The target is the universal stress protein UspA from Nitrosococcus.

Target sequence: MSAEFKIIIVPIDGSESSQRAARFGDSLAKATGRKMRFLYVFPATPNEVVGMSQLSREDIERAKEESARRALDKAHRAIGDPEREIEEQVLFGDPAEEIIRYIDYLAEQSEQPLVVMGRRGLSRIESLLLGSVSEKVIRYANGAVTIVQ

Starting minibinder: VNPSDIIMGVKTKKHLIVFTPYEEGIGLVRVYKKDSDLLLEIKELDIKGKTAEETVLNFLEEAEKYAN

In silico complex, binder last:
């Protein structure tokens, strides 16, 4: 695989860590003339035991869309450039698995992705799993990876 | 964002190349055998006076040496 890149992918989860990653990704995109894309992964978690209560499928889908929109809007605000056109991609599933799969897909299409992501912020499980998403991505994704601390 | 705020990795055909900050003005580039914890090489990368963006590009140039 070439060490060159054509597109910057920034995983976004609404955390300050992902906002710092978005700012650096934008700075890098401007410095290199490359495009940037935000990637939001809605986690498939049972945390909302709401599916056992009174929410319809339509309500659940609307909540997923609203959560993605809120996280992505924070990333756009962190950039602070309203004229900045940034592509968005939303995925569903385990964050590490979906990010790796998406990056591998882009690499297979010769898009030569570079991932810019925060060190932490994609998991609710504290000290044992914080950073595990970024570690898996750096180890397993077929693309260049930058972790912003 | 400064060079000391980033960690980088690139996986090539035979290697995983990883950058971490080390000391003031110096980062370390570690070269591992692909899909292994076997460390093959450690080298330094000068980051003194460099931006994080420059450091990303310099690291990618270094990693390209292992693209085979």
């Amino acid at each position: 695989m070439s060490a060159e890149f054509k597109i910057i992918i920034v995983p976004i989860d609404g955390s300050e860590s992902s906002q710092r990653a978005a700012r650096f990704g934008d700075s890098l995109a401007k410095a290199t003339g490359r495009k940037m894309r935000f990637l939001y992964v809605f986690p498939a978690t049972p945390n909302e035991v709401v599916g056992m209560s009174q929410l319809s499928r339509e309500d659940i889908e609307r909540a997923k869309e609203e959560s993605a929109r809120r996280a992505l809007d924070k990333a756009h605000r962190a950039i602070g450039d309203p004229e900045r056109e940034i592509e968005e991609q939303v995925l569903f599933g385990d964050p590490a698995e979906e990010i790796i799969r998406y990056i591998d897909y882009l690499a297979e299409q010769s898009e030569q992705p570079l991932v810019v992501m925060g060190r932490r912020g994609l998991s609710r499980i504290e000290s044992l799993l914080l950073g595990s998403v970024s570690e898996k991505v750096i180890r397993y994704a077929n693309g260049a990876v930058t972790i912003v601390q | 964002v400064n060079p000391s705020d980033i960690i980088m990795g690139v996986k090539t055909k035979k290697h995983l190349i990883v950058f971490t900050p080390y000391e003031e003005g110096i980062g370390l580039v570690r070269v591992y055998k692909k899909d292994s914890d076997l460390l093959l090489e450690i080298k330094e990368l000068d980051i003194k006076g460099k931006t994080a963006e420059e450091t990303v590009l310099n690291f990618l140039e270094e990693a390209e040496k292992y693209a085979n």

All structures and binding effects described here were predicted by computer, and none was measured in a lab.

## Step 1: D5E

Binder loop residue D5, which made a backbone-to-backbone hydrogen bond with target Q149, was lengthened to glutamate. Predicted binding was on par with the starting design, which remained the current lead. E5 kept the bond, as is reasonable for a contact that does not use the side chain.

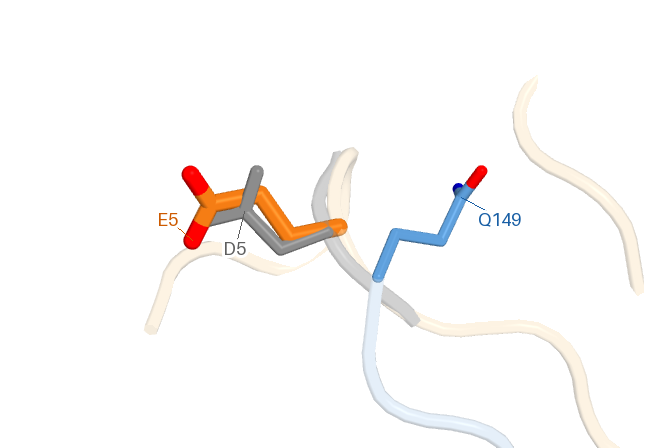
D5E beside target Q149, with the old side chain in gray, the new one in orange and target residues in blue. In every panel, a dashed line is a polar contact in that particular model; the text counts only contacts that most of the models share.

## Step 2: L57I

L57, in the binder's helix, rested against target T32. Changing it to isoleucine was a probable wash for predicted binding, and was not kept. I57 only grazed T32, so close packing there seemed dispensable.

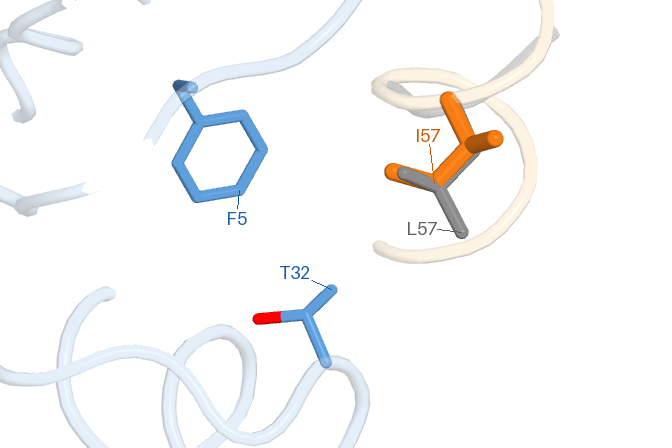
L57I with target F5 and T32.

## Step 3: D5L, L57H

The same two positions, facing target Q149 and T32, changed together. The takeaway was that predicted binding deteriorated, and both changes were dropped. L5 kept the backbone bond, but H57 found no stable partner and binder V1 lost target V148. A more polar residue at 57 may have packed poorly, though losing the aspartate could also have mattered.

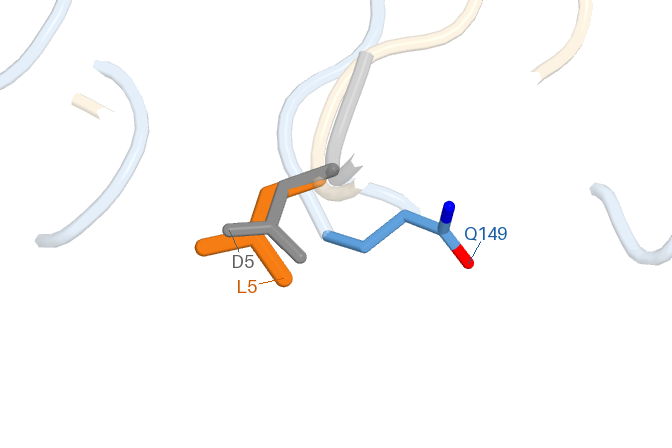
D5L with target Q149.

## Step 4: K11R

K11, on the binder's first strand, lay against target Y140 and hydrogen-bonded to its backbone. With arginine there, predicted binding moved sharply upward, and this became the current lead.

R11 hydrogen-bonded to target N142 and the backbone of R139, and packed against R139, Y140 and A141. Binder E64 also settled against target E4, despite their like charges. Since lysine and arginine are both positive, the gain probably came from arginine's broad, flat guanidinium group, which offers more hydrogen-bond donors and packing surface.

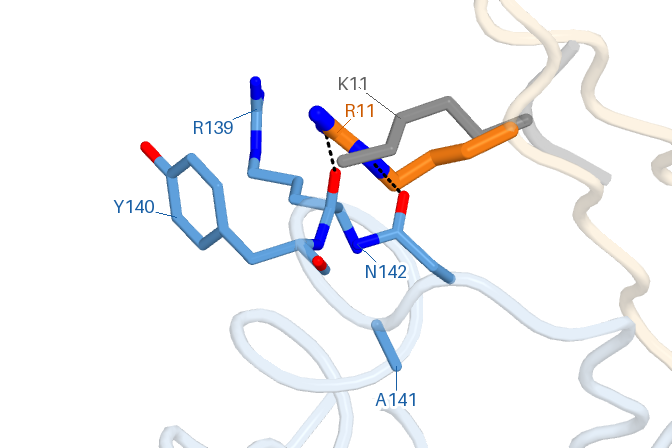
K11R with target R139, Y140, A141 and N142.

## Step 5: V1P, M8I, N58A

Binder V1 touched target F24 and V148, M8 sat on target T146, and N58 in the helix had no stable contact. As a result of the three changes, predicted affinity decreased, and the current lead stood. P1 and I8 kept the same partners, but the helix contacts shifted: V56 lost target L28, E64 left target E4, and both L60 and E64 reached target A3. No single change could be blamed.

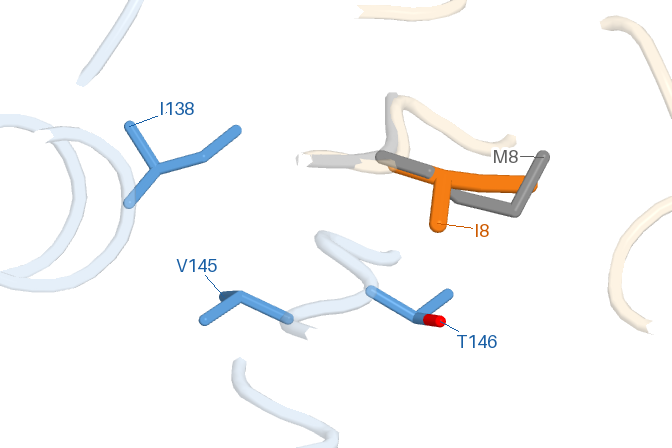
M8I with target I138, V145 and T146.

## Step 6: T12F, L16F

Binder loop residue T12 had no lasting contact, and L16, on the second strand, only brushed target I138 and R139. Making both phenylalanine appeared to leave predicted affinity higher, and the pair was carried forward.

F12 packed against target M1 and A3, and F16 against target I138 and R139. Binder E64 traded target E4 for a hydrogen bond with S2. The larger rings probably covered surface that the old side chains could not reach, and separating the two glutamates may have helped.

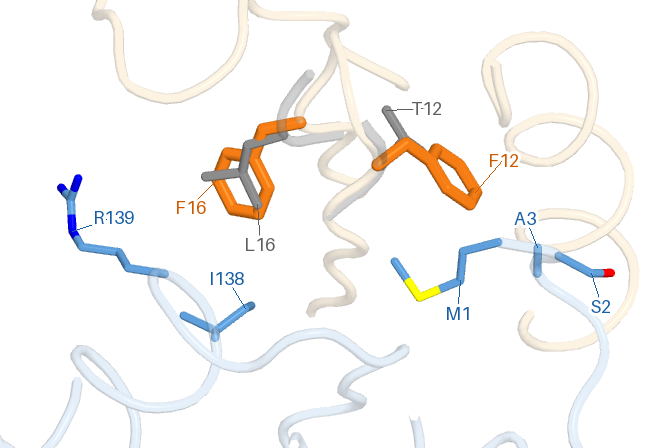
T12F and L16F with target M1, S2, A3, I138 and R139.

## Step 7: M8I, I17V, E23K

M8I, facing target T146, returned with two changes at second-strand positions that had no stable target contact. The binder was predicted to be tighter than the current lead and replaced it. I8 still lay on T146, while V17 and K23 stayed out of the interface, so the contacts did not explain the gain. Beta-branched isoleucine suits a strand, but its contribution was not isolated.

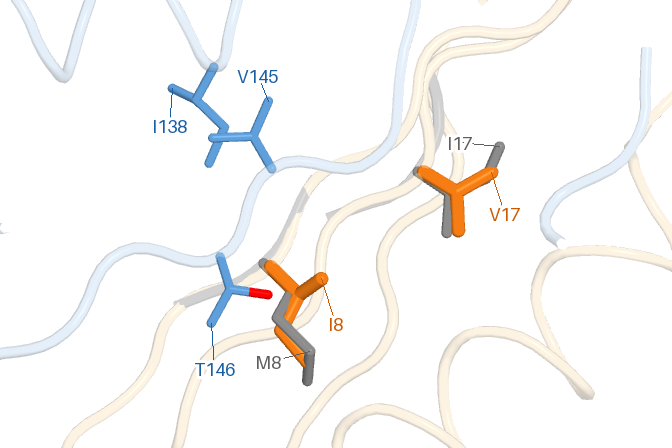
M8I and I17V with target I138, V145 and T146.

## Step 8: V1M

The binder's N-terminal valine, resting on target F24 and V148, became methionine. This was a probable impairment in modelled binding, and valine stayed. Methionine touched the same two residues. Elsewhere, binder I7 gained packing on target I147 and binder D37 formed a salt bridge with target R139, while the helix lost packing on target A31 and A3. A compact side chain may suit this spot better than a long, flexible one.

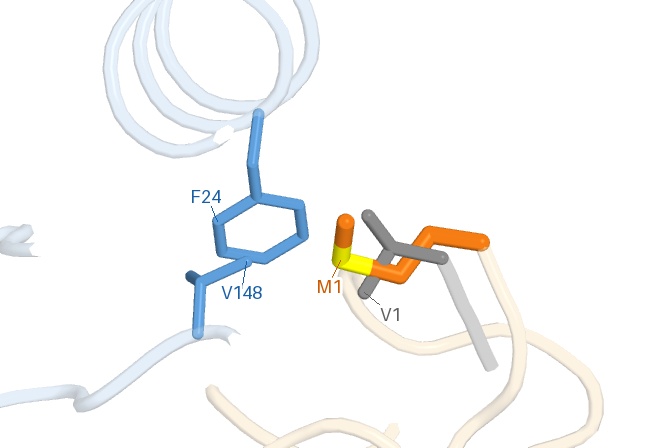
V1M with target F24 and V148.

## Step 9: D5A, I6S, R11Q

Binder D5 bonded to target Q149, I6 lay on target T146, and R11 engaged target R139 and Y140. The upshot of changing all three was that predicted binding deteriorated badly, so none was kept.

The start of the strand seemed to slip: S6 now made a backbone bond with target I147, A5 made only glancing contacts, and V1 lost target F24 and V148. Q11 kept the bond to R139 but no longer packed on Y140. Weakening both ends of the strand at once may explain the size of the drop.

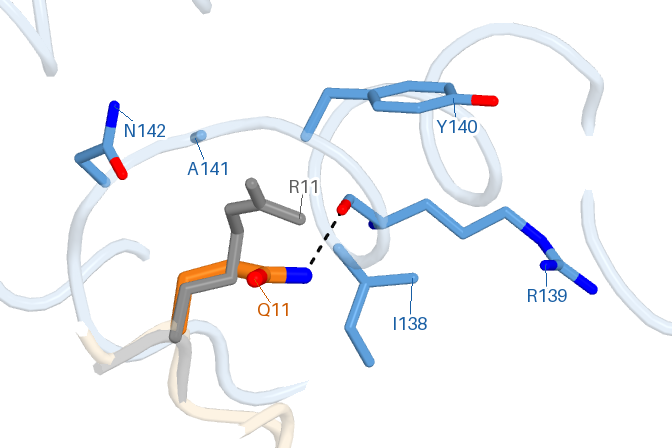
R11Q with target residues I138 through N142.

## Step 10: E53I, A67L

Binder E53 lay across target helix residues F24, S27, L28 and A31 and hydrogen-bonded to S27, while A67 just reached target M1. With both changed, predicted binding moved in neither direction, and the current lead stayed. I53 covered the same four residues without the hydrogen bond, and L67 had no stable contact. Packing therefore looked more important than polarity at position 53.

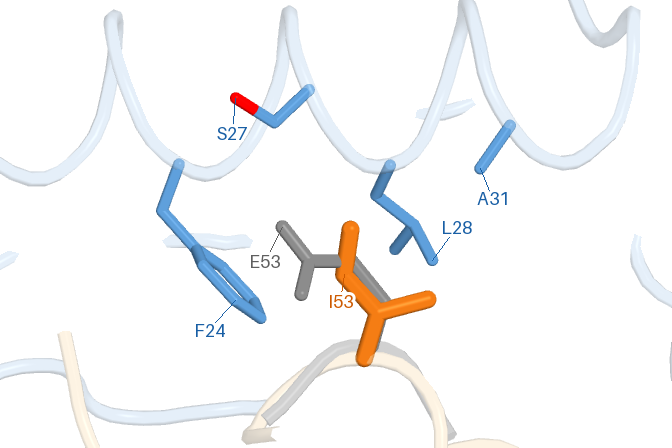
E53I with target F24, S27, L28 and A31.

## Step 11: G9L, A52W, V56A

Binder G9 paired its backbone with target V145, and both A52 and V56 leaned on target F24. As a result of these changes, expected affinity fell steeply, and they were discarded. The binder could not be placed reliably, so there were no new contacts to interpret. Tryptophan may have crowded F24 while alanine left a gap, or leucine may have disturbed the strand.

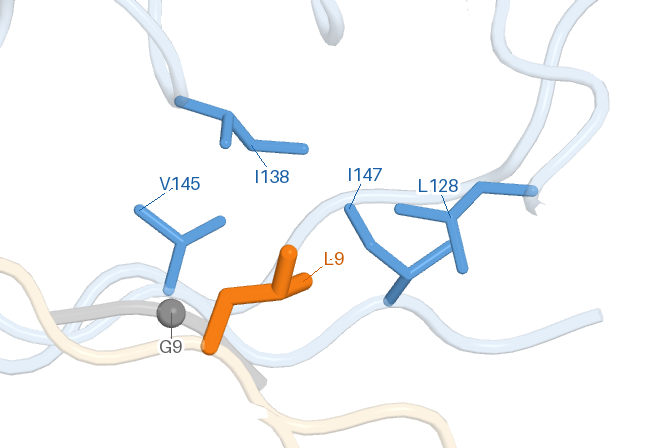
G9L with target L128, I138, V145 and I147.

## Step 12: D5R, I8N, L57A

Binder D5 bonded to target Q149, I8 touched target T146, and L57 touched target F5 and T32. The changes seemed to leave predicted affinity lower and were not adopted. R5 packed on Q149 without the backbone bond, N8 hydrogen-bonded to T146, and A57 fell out of contact. Binder I6 also lost T146. The new polar contact probably could not repay the lost packing and backbone pairing.

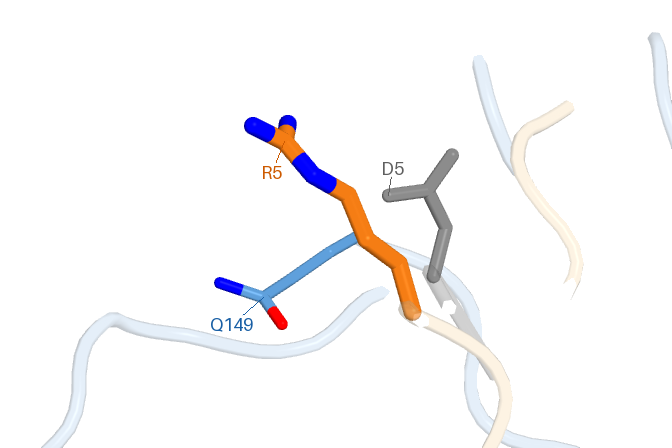
D5R with target Q149.

## Step 13: D5N, V10Y, R11I

Here the old contacts were binder D5 with target Q149, V10 with target A144, and R11 with target R139 and Y140. The variant was predicted to be looser than the current lead and was set aside. N5 kept its bond, and Y10 added target G143 and a hydrogen bond to Q112. I11 packed on R139 and Y140, but its side chain could not hydrogen-bond, and binder F12 and F16 lost their packing. Those losses plausibly outweighed what tyrosine added.

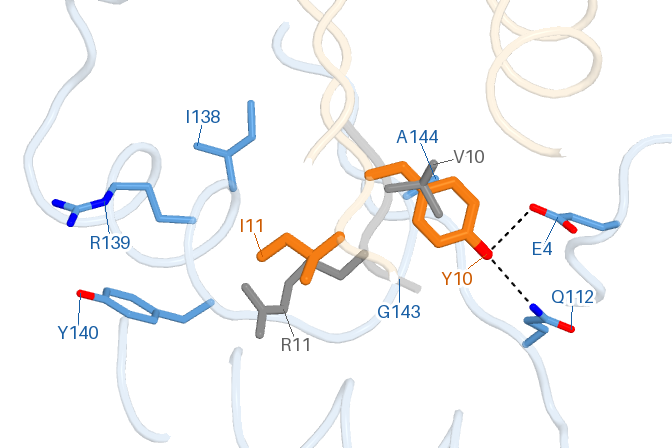
R11I and V10Y with target residues including Q112, R139, Y140, G143 and A144.

## Step 14: I7L, G9H, F16V

Binder I7 and G9 made backbone bonds with target I147 and V145, and F16 covered target I138. Changing them was a probable wash in the predictions, so the current lead stayed. Both backbone bonds survived, and L7 packed on I147. V16 lost contact, but H9 packed on I138 and bonded to its backbone, perhaps standing in for the missing ring. In this setting, position 9 did not have to be glycine.

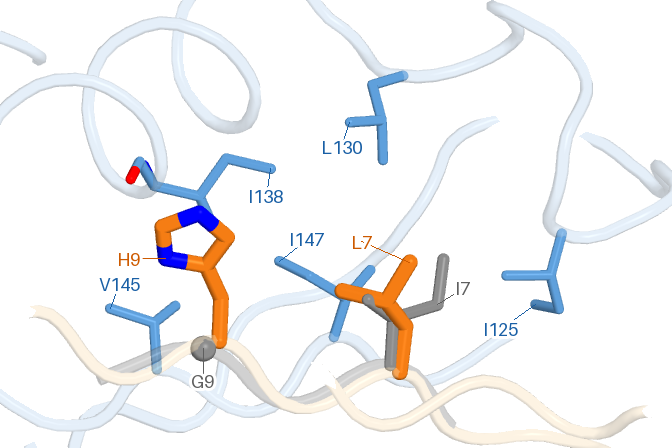
I7L and G9H with target I125, L130, I138, V145 and I147.

## Step 15: F12T, F16L

Binder F12, on target M1 and A3, and F16, on target I138, reverted to their starting residues. The takeaway was that computed binding deteriorated, so both rings stayed. T12 had no lasting contact, and L16 touched target R139 instead of I138. This agreed with step 6 on the value of the pair, without showing which ring mattered more.

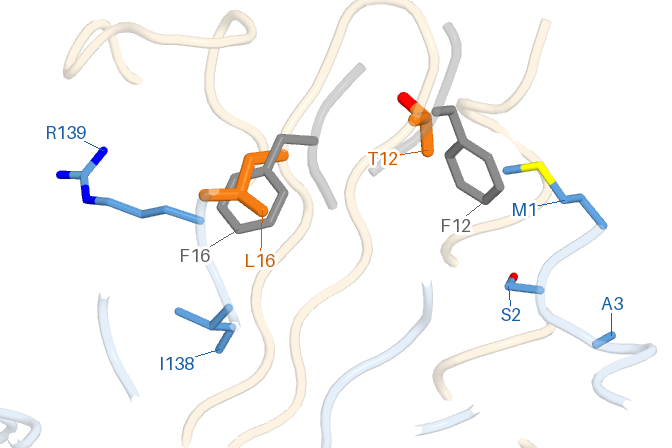
F16L and F12T with target M1, S2, A3, I138 and R139.

## Step 16: E24P, E44Y, D46S

Binder E24, in a loop, and E44 and D46, on the fourth strand, had no stable target contacts. Replacing them moved predicted binding neither up nor down, and the current lead was retained. The new residues also stayed out of the interface, which probably explains why removing three negative charges mattered so little.

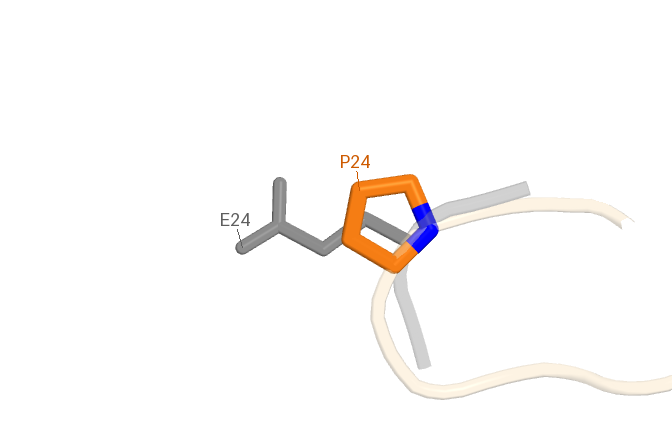
E24P, with no target residue near enough to draw.

## Step 17: G9K, A52D, L60F

Binder G9 paired with target V145, A52 touched target F24, and L60 touched target A3 and F5. As a result of these changes, predicted affinity decreased greatly, and they were dropped.

K9 made the same contacts as H9 had, and F60 added target L114 and A144. However, binder V1 lost target F24 and V148, and I6 lost target T146. D52 put a charge against the nonpolar F24 ring, which makes it a plausible culprit, though it was never tested alone.

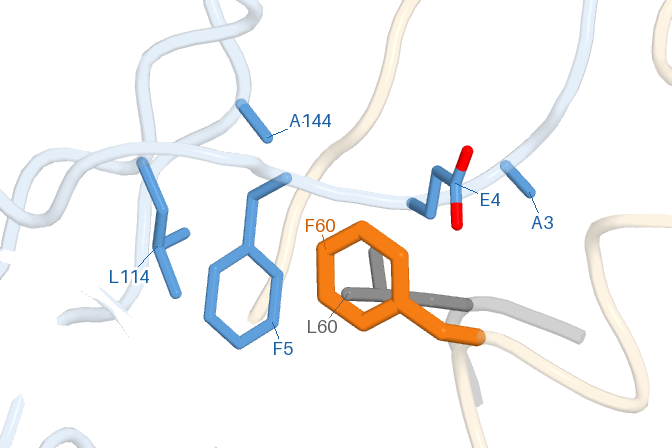
L60F with target A3, E4, F5, L114 and A144.

## Step 18: I6V, R11Q, L60M

Binder I6 lay on target T146, R11 on target R139 and Y140, and L60 on target A3 and F5. The changes appeared to leave modelled affinity lower and were not kept. V6 added target F24, M60 traded A3 for target L114 and A144, and Q11 bonded to the backbones of target R139 and G143 but left Y140. Binder F12 also lost A3. The new contacts may not have made up for the packing lost at Y140 and A3.

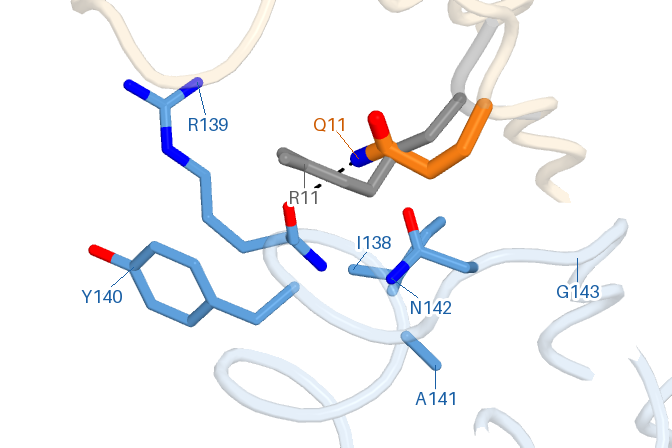
R11Q with target residues I138 through G143.

## Step 19: V10A, R11L, E64L

Binder V10 touched target A144, R11 engaged target R139 and Y140, and E64 hydrogen-bonded to target S2 and the backbone of A3. The variant was predicted to be looser than the current lead, which stood. A10 still touched A144 and L11 still touched Y140, while L64 moved to target E4. The hydrogen bonds from positions 11 and 64 were gone, as was binder F12's packing, suggesting that leucines were poor substitutes for these polar side chains.

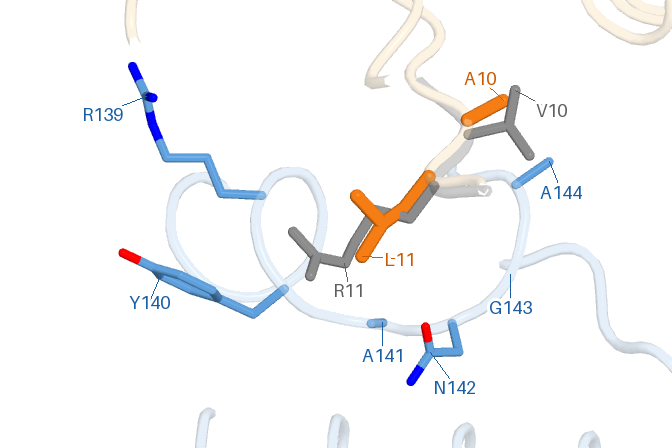
R11L and V10A with target residues R139 through A144.

## The best design and what the predictions favor

The best design came from step 7 and carried K11R, T12F, L16F, M8I, I17V and E23K. It was predicted to bind far better than the start, with a confidently modelled interface.

Final sequence: VNPSDIIIGVRFKKHFVVFTPYKEGIGLVRVYKKDSDLLLEIKELDIKGKTAEETVLNFLEEAEKYAN

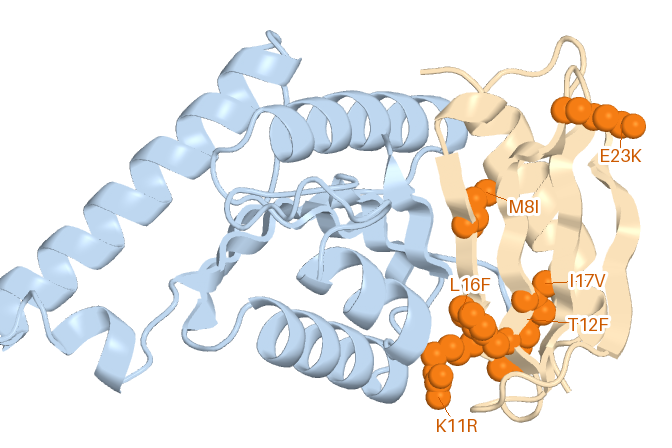
The final complex, with the target in pale blue, the binder in pale orange and side chains that differ from the start as orange spheres.

The predictions favor a binder whose residues 5 to 9 pair backbone to backbone with target Q149, I147 and V145, with hydrophobic side chains at 6, 8 and 10 covering target T146 and A144. Arginine at 11, bonding to the backbone of target R139 and lying on Y140, has the clearest support: it gave a large predicted gain alone, and every variant that replaced it fared worse. Phenylalanines at 12 and 16 are favored as a pair, reaching the target's N-terminus and I138.

Around target F24, the predictions favor compact nonpolar residues such as binder V1, A52 and V56. Further along the binder's helix, the best design used leucines at 57 and 60 against target F5 and a hydrogen-bonding glutamate at 64, while position 53 accepted either glutamate or isoleucine.

The predictions argue against methionine at binder position 1. Less certainly, since these changes came in groups, they also argue against bulk or charge at 52, small polar residues at 6 and 8, and histidine or alanine at 57.